Student: How does a small protein grip a site where oily side chains lie among charges that prefer water? The target is a DUF3090 family protein from Chloroflexota, possibly just one domain, and the binder has 83 residues.

Target sequence: MNNYYVRNIENIECVSIGSPGNRTFFLSLTNFNKVQEETRNESKIKIWLEKEQLVSLYLLLKSPEETQDKIEDNFIENFGVFNLEVKGTDFSLDSDSKTCKLIFLSEEINEENILIKIYIYLDKLQAENLGDKIIKVCESGRKKCPLCHLPKNLDGTCDGSPCFKKNGHINLN

Starting binder: QSDAERRFRRFFRALRRFLRKNKDQFKSMEDLFDFIQFILSLLFDDEDDDSFSYPDLNSIFQEFFGFDPEDFTLEDLLYLIDN

Predicted starting complex, target first:
Amino acid sequence: MNNYYVRNIENIECVSIGSPGNRTFFLSLTNFNKVQEETRNESKIKIWLEKEQLVSLYLLLKSPEETQDKIEDNFIENFGVFNLEVKGTDFSLDSDSKTCKLIFLSEEINEENILIKIYIYLDKLQAENLGDKIIKVCESGRKKCPLCHLPKNLDGTCDGSPCFKKNGHINLN
Amino acid sequence: QSDAERRFRRFFRALRRFLRKNKDQFKSMEDLFDFIQFILSLLFDDEDDDSFSYPDLNSIFQEFFGFDPEDFTLEDLLYLIDN
Repeated sequence: MNNYYVRNIENIECVSIGSPGNRTFFLSLTNFNKVQEETRNESKIKIWLEKEQLVSLYLLLKSPEETQDKIEDNFIENFGVFNLEVKGTDFSLDSDSKTCKLIFLSEEINEENILIKIYIYLDKLQAENLGDKIIKVCESGRKKCPLCHLPKNLDGTCDGSPCFKKNGHINLN
Repeated sequence: QSDAERRFRRFFRALRRFLRKNKDQFKSMEDLFDFIQFILSLLFDDEDDDSFSYPDLNSIFQEFFGFDPEDFTLEDLLYLIDN
């Protein structure tokens, strides 16, 4: 198990590749663990995740578990500049009044037996913004009606018809 | 698949936990169903030919929560989600 620690992160993106129904997703973390007076560095992490993992992460970010223990986030040590590309297998989130600690269990992208654990320290605003980015990317495919799940056209119809589940009624009006 | 089953089980556990922690935000059955439908719709993208059909919401509720939403009030559903 190789442990990596990420703090003072400047850039977190959620990215999708491909067409609707066949998209793959990753989180991109760049420019983290900067030392004093460093404006940027070449640090980079790419974490590949399935869509249901991303939606699960969104739910945790919007309502994180509060821990009684203080989350330590003022490390003296420099955790270094590193580059990783991994497949996320599991994750967890703990928070206190100011810090969210996001932990990924992962495998190196080309070596399934190389286990990598990534600790990511975010403030509350960063965690909220990450959740917003995730949900925006996940819903960026063709828009679906939240009631009937049919594709919603620009004219407000659900796949060409009025929404049959609106207000609990089936109708053609 | 054991791995896909594990990921969906974790997803539904996360959804149930969120609903339990935020139950006061749901003031009607419509509010609860709208949120659940929104979250579930994120898992099912459009197919290229639009022939893909979504799983029936009642079937999903029955499989993962053990209830038929047509038979329950909002308070009943929140109770089942809590347990």

Tutor: It has to cover nonpolar surface without stranding those charges. Every structure here, and every gain, loss or tie, is a computed estimate rather than a measurement. Each variant is built on the running best and compared with it.

Student: What does F35L do in the binder's second helix?

Tutor: Predicted binding is weaker, so the starting design stays. F35 only grazes target L59, yet with leucine the binder has no reliable placement. The ring may support the binder's own fold, since so light a contact hardly explains the loss.

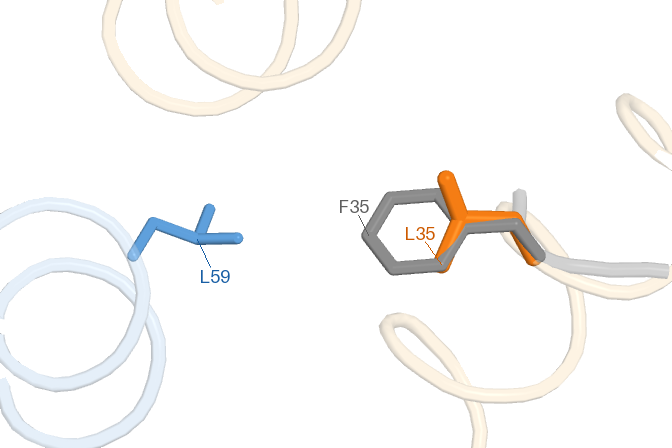
F35L overlaid on the earlier pose near target L59, with the old side chain gray, the new one orange and target residues blue. Throughout, dashed lines are the polar contacts of just the one model drawn; the text counts only contacts that most of the models share.

Student: And K27P, in a binder loop?

Tutor: It is predicted to be helpful and enters the running best. Neither side chain keeps contact with the target. Elsewhere, binder K21 gains a salt bridge to target E65 and binder F35 settles against target L59, while binder L43 and D45 lose some packing. Proline restricts the backbone, so it may help by stiffening the loop.

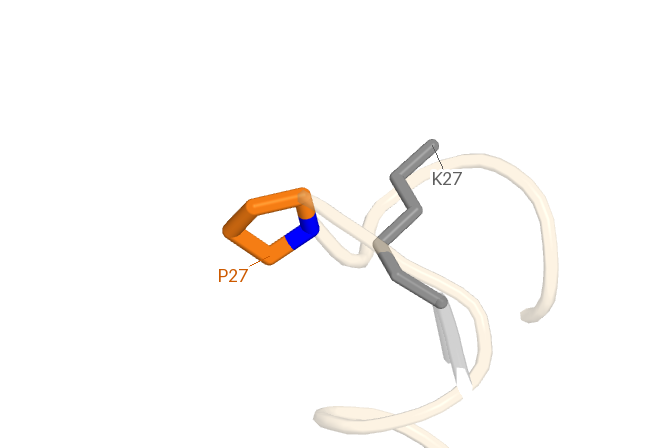
K27P in an overlay of the two binders, with no target residue near enough to draw.

Student: How does F11Q fare in the first helix?

Tutor: Predicted binding is much weaker, and we keep F11. Glutamine still reaches target V55, but the binder moves, its R7 leaving target E50 and its F8 leaving target E52. A polar amide is probably poor cover for valine's oily surface.

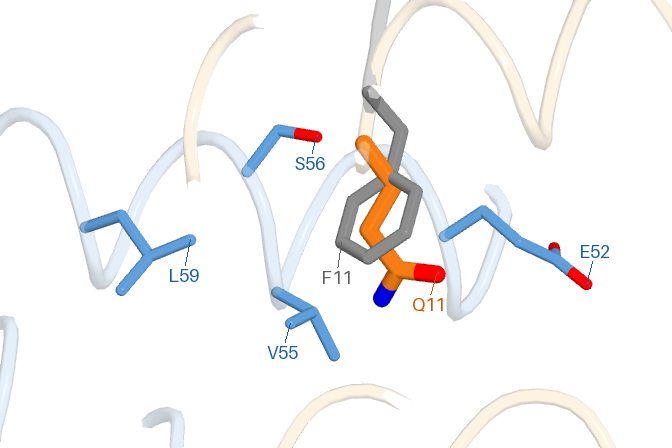
F11Q beside target E52, V55, S56 and L59.

Student: What about K21R/F38E, in the first and second helices?

Tutor: The pair is predicted to be harmful and is dropped. K21 hydrogen-bonds to the backbone of target S63 and P64 and pairs with E65; arginine merely rests against S63 and E65. F38 lies against target I135 and E139, whereas glutamate gains a salt bridge to target K143 but brings negative charge near E139. The binder also moves, and either substitution could be responsible.

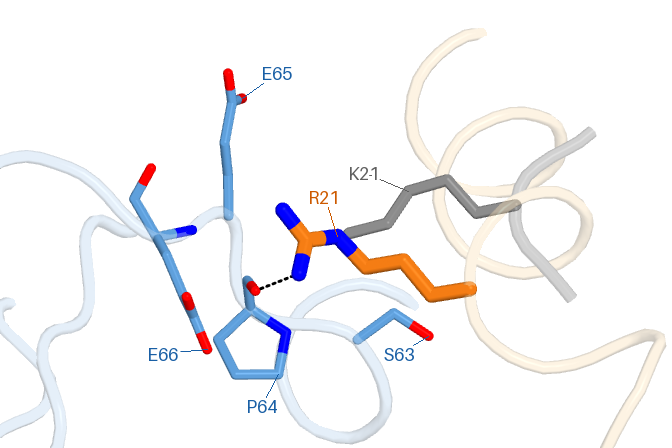
K21R near target S63, P64, E65 and E66.

Student: What happens with L42Y in the second helix?

Tutor: Predicted binding is far weaker, so leucine stays. L42 nestles among target V55, I135, C138 and E139, and its backbone hydrogen-bonds to target K51. With tyrosine, no dependable arrangement emerges. I infer that the hollow is too tight for a large ring tipped with a hydroxyl.

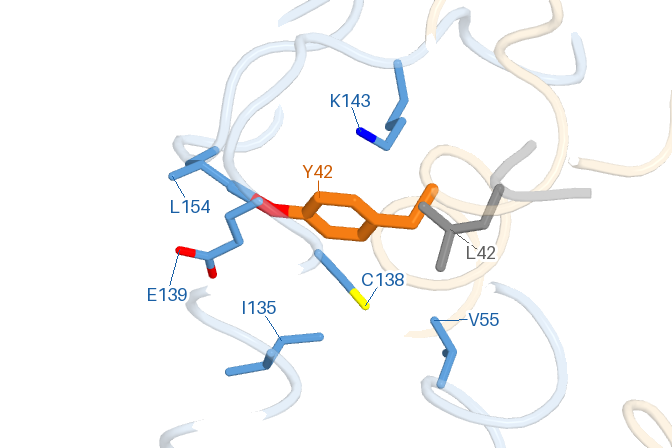
L42Y among target V55, I135, C138, E139, K143 and L154.

Student: And F18L in the first helix with E47R in a loop?

Tutor: Together they are predicted to be very harmful, and neither is kept. Leucine retains the ring's partners, target L59, K62 and S63. E47 skims target P20, G21 and G141, while R47 makes a backbone hydrogen bond to target K143. The binder repositions, and its K21 loses links to target S63 and E65. We cannot divide the blame between the substitutions.

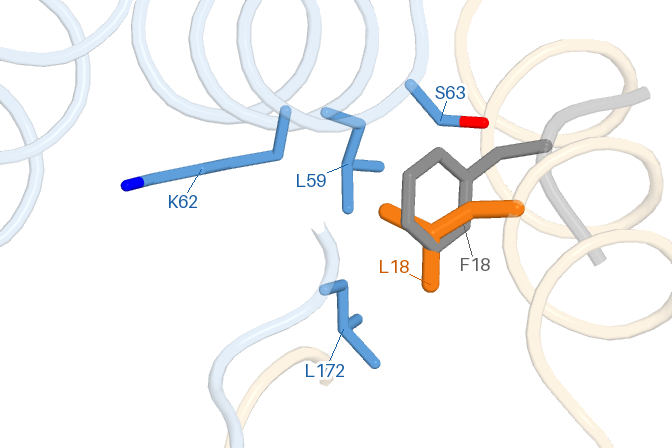
F18L with target L59, K62, S63 and L172.

Student: What comes of A14I in the first helix?

Tutor: Predicted binding is stronger, and I14 joins the running best. Alanine scarcely reaches target L59, but isoleucine lies against target S56, L59 and L60. Binder R10 also gains packing with target D90. The larger hydrocarbon appears to fill spare room over the target's leucines, sheltering them from water.

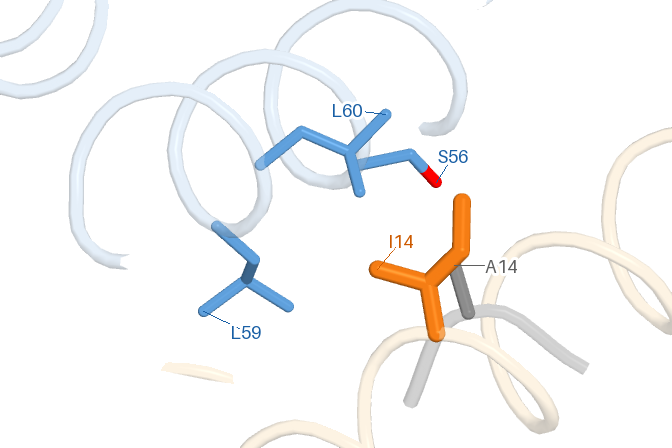
A14I facing target S56, L59 and L60.

Student: How about E70L, in a loop farther along the binder?

Tutor: This substitution is predicted to be helpful and is carried forward. Neither residue holds a lasting contact with the target, and binder D46 actually loses a salt bridge to target K51. The contacts do not explain the gain.

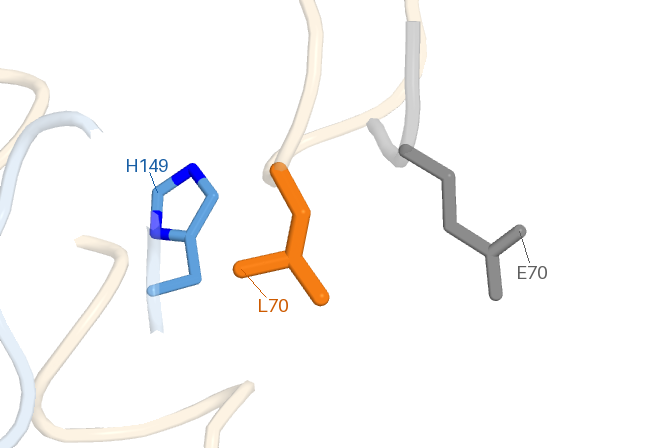
E70L with target H149.

Student: What does F38L do in the second helix?

Tutor: It is predicted to be harmless but brings no clear gain, so F38 remains. The ring meets target I135 and E139, while leucine meets target L154 and D155 instead. One set of contacts seems to compensate for the other, suggesting that this position does not require an aromatic ring.

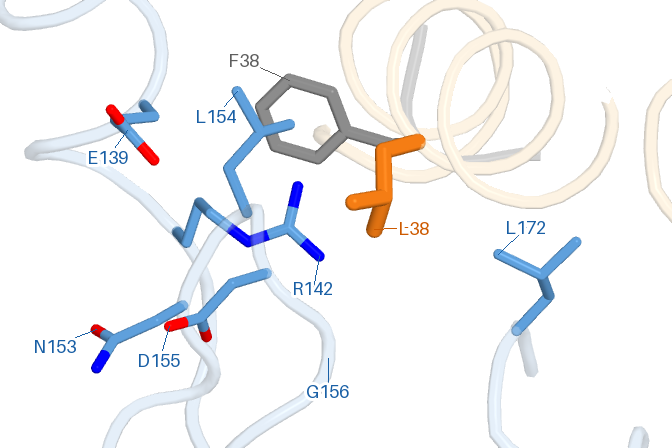
F38L near target E139, R142, L154 and D155.

Student: And R10N in the first helix?

Tutor: Predicted binding is about the same, and we retain arginine. R10 forms a salt bridge with target D90 and a hydrogen bond to the backbone of target F91; the shorter asparagine only brushes D90. Binder D46 regains its bridge to target K51, which may compensate. Exposed charge pairs also often contribute little, because water competes for them.

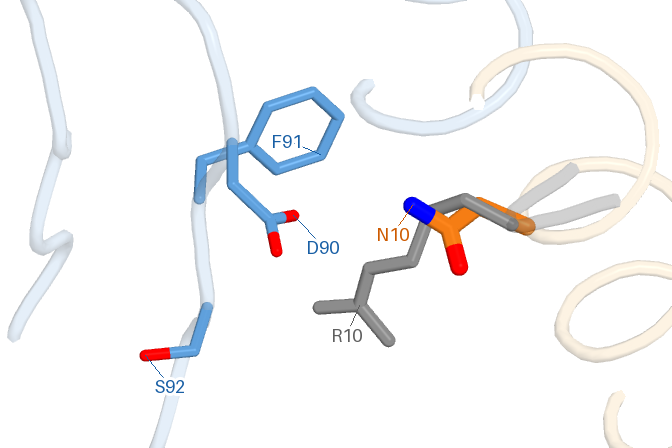
R10N beside target D90, F91 and S92.

Student: How does I39F turn out in the second helix?

Tutor: Predicted binding becomes much weaker, so I39 stays. Isoleucine sits against target V55 and Y58, and phenylalanine additionally reaches target L59 and I135. But the binder is displaced: its F35 loses target Y58, its L42 loses target I135, and its L43 loses target K51. The ring seems to wedge its neighbours away, so touching more residues need not mean fitting better.

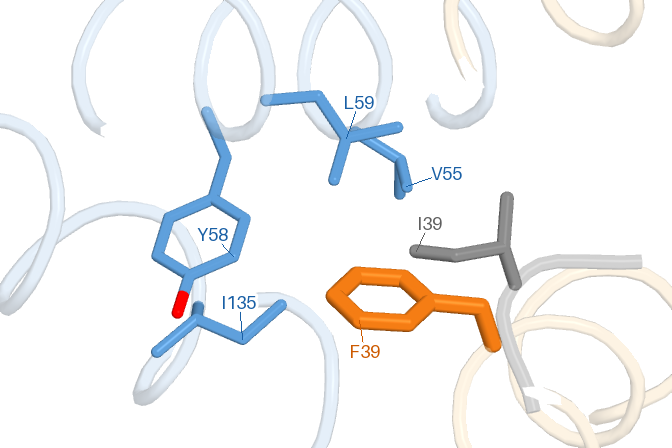
I39F among target V55, Y58, L59 and I135.

Student: What about F18M in the first helix?

Tutor: It is predicted to be harmful and is set aside. Phenylalanine spans target L59, K62 and S63, while methionine retains only K62. A broad, rigid ring probably covers this stretch better than a flexible chain. That also fits the variant containing F18L, although E47R clouds that comparison.

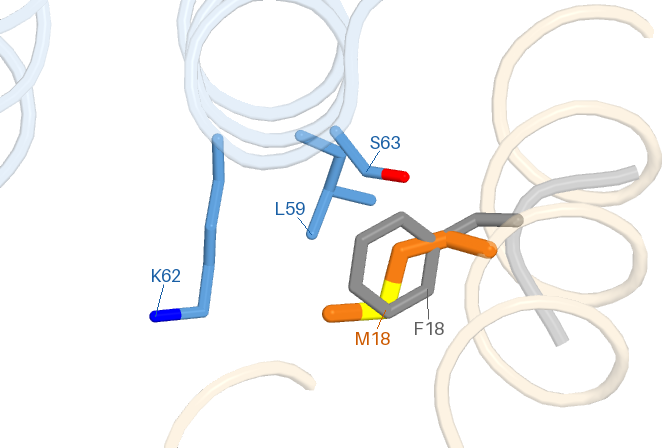
F18M with target L59, K62 and S63.

Student: And F11R, in the same helix?

Tutor: Predicted binding is far weaker, and the running best is unchanged. F11 covers target V55 and S56, whereas arginine turns to target E52 and forms a salt bridge. The binder shifts, its R7 loses packing with target E50, E52 and Q53, and its D50 approaches the similarly charged target E50. Together with F11Q, this suggests that position 11 needs a nonpolar face.

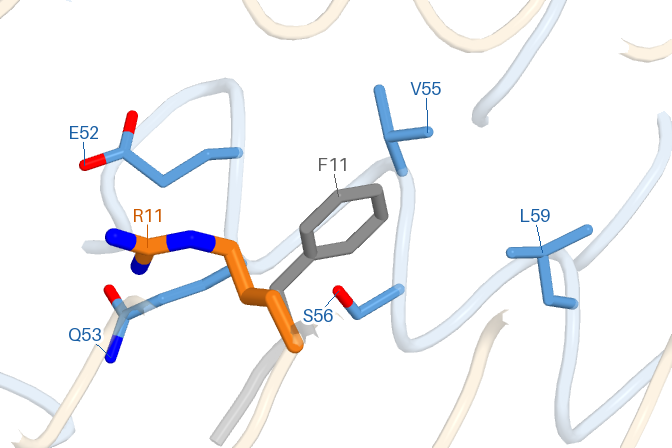
F11R near target E52, Q53, V55, S56 and L59.

Student: What follows from S41V in the second helix?

Tutor: The substitution is predicted to be harmless, with no clear benefit, so serine stays. S41 has no persistent partner on the target at this stage, and valine only grazes target R142. The added hydrocarbon presumably buries too little surface to matter.

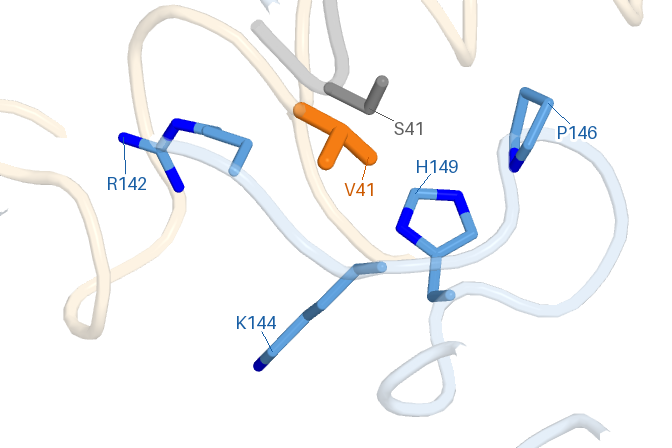
S41V with target R142, K144, P146 and H149.

Student: How about D45Y in a loop with L57M in the third helix?

Tutor: Predicted binding is stronger, and both enter the running best. D45 forms salt bridges with target R23 and K51 in the starting design, but by now has no stable partner. Tyrosine lies against target K144, P146 and H149, while binder position 57 stays clear of the target with either residue. A ring suits proline, histidine and lysine's hydrocarbon stem, making it a plausible explanation, but no variant separates it from L57M.

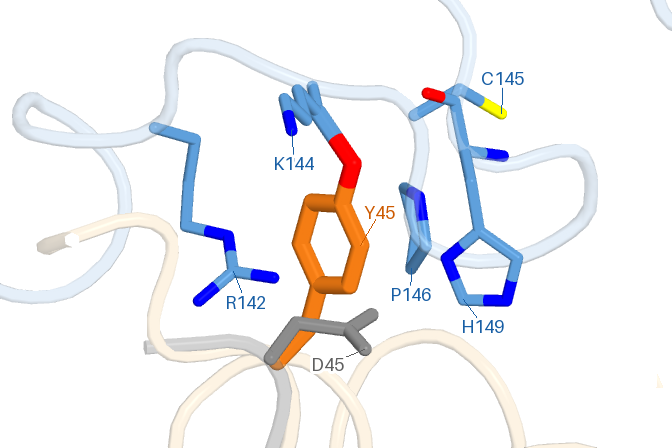
D45Y near target R142, K144, C145, P146 and H149.

Student: And K21R/L43V, in the first and second helices?

Tutor: The combination is predicted to be harmful and is not kept. K21 now hydrogen-bonds to the backbone of target P64, and arginine adds the backbone of S63. Valine keeps leucine's contacts with target E52 and V55 but misses K51, and binder F11 loses target L59. The shorter side chain may loosen the fit, though both variants containing K21R do worse and neither isolates it.

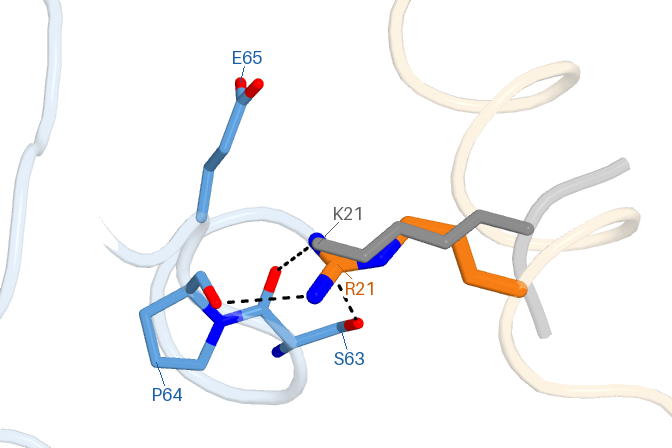
K21R beside target S63, P64 and E65.

Student: What does Q37M in the second helix do with F52L in a loop?

Tutor: Predicted binding is weaker, so both are left out. Q37 rests against target L147, whereas methionine meets target D155. Binder position 52 has no regular target contact before or after. The binder moves, and its L42 loses target C138. The exchanged partner or a change within the binder's loop could be the cause.

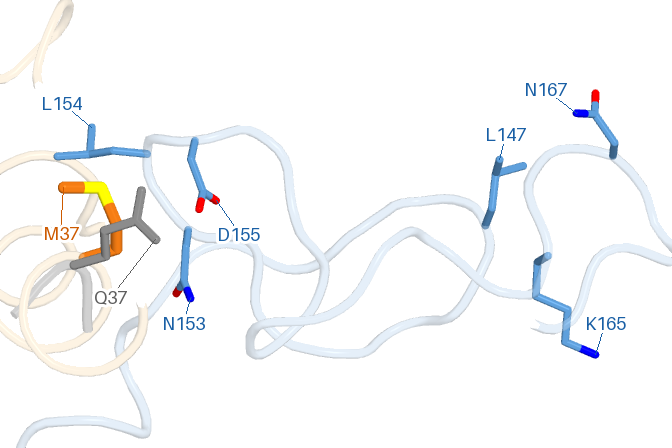
Q37M near target L147, N153, L154, D155, K165 and N167.

Student: Which design comes out best overall?

Tutor: The one carrying A14I/K27P/D45Y/L57M/E70L. Its predicted binding is much stronger than the starting design's, and its interface is modelled with confidence.

Final binder: QSDAERRFRRFFRILRRFLRKNKDQFPSMEDLFDFIQFILSLLFYDEDDDSFSYPDMNSIFQEFFGFDPLDFTLEDLLYLIDN

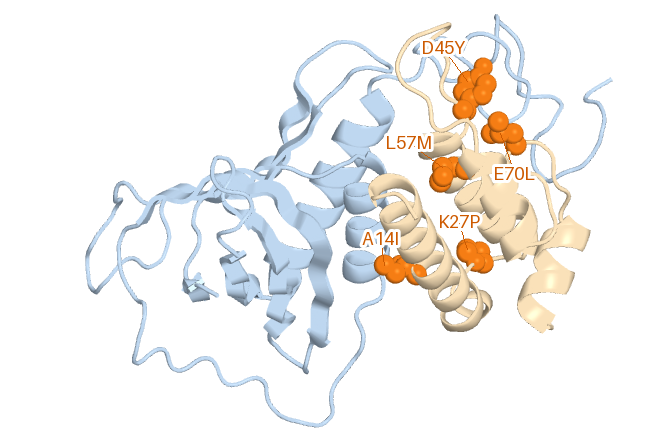
The whole final complex, with the target pale blue, the binder pale orange and side chains that differ from the start as orange spheres.

Student: So what does this target want from a binder?

Tutor: The predictions favor closely fitted nonpolar side chains over the target helix bearing V55, Y58, L59 and L60. On the binder's first helix, that means rings at F11 and F18 with the branched I14 between them. On the second, they favor a ring at F35 and medium-sized aliphatic residues at I39 and L42, the latter reaching target I135 and C138. Binder L43 extends this patch, although its evidence comes from a paired substitution.

Around the edge, binder R7 pairs with target E52, and binder K21 and N22 hydrogen-bond to the target loop at S63 and P64. Binder Y45 covers the target loop around P146 and is favored together with M57. Binder positions 10, 38 and 41 tolerate asparagine, leucine and valine respectively, while P27 and L70 are predicted to help without steady contact.

The predictions argue against polar or charged residues at binder position 11, bulky rings at 39 and 42, giving up the rings at 18 and 35, and trading nonpolar cover for a new salt bridge.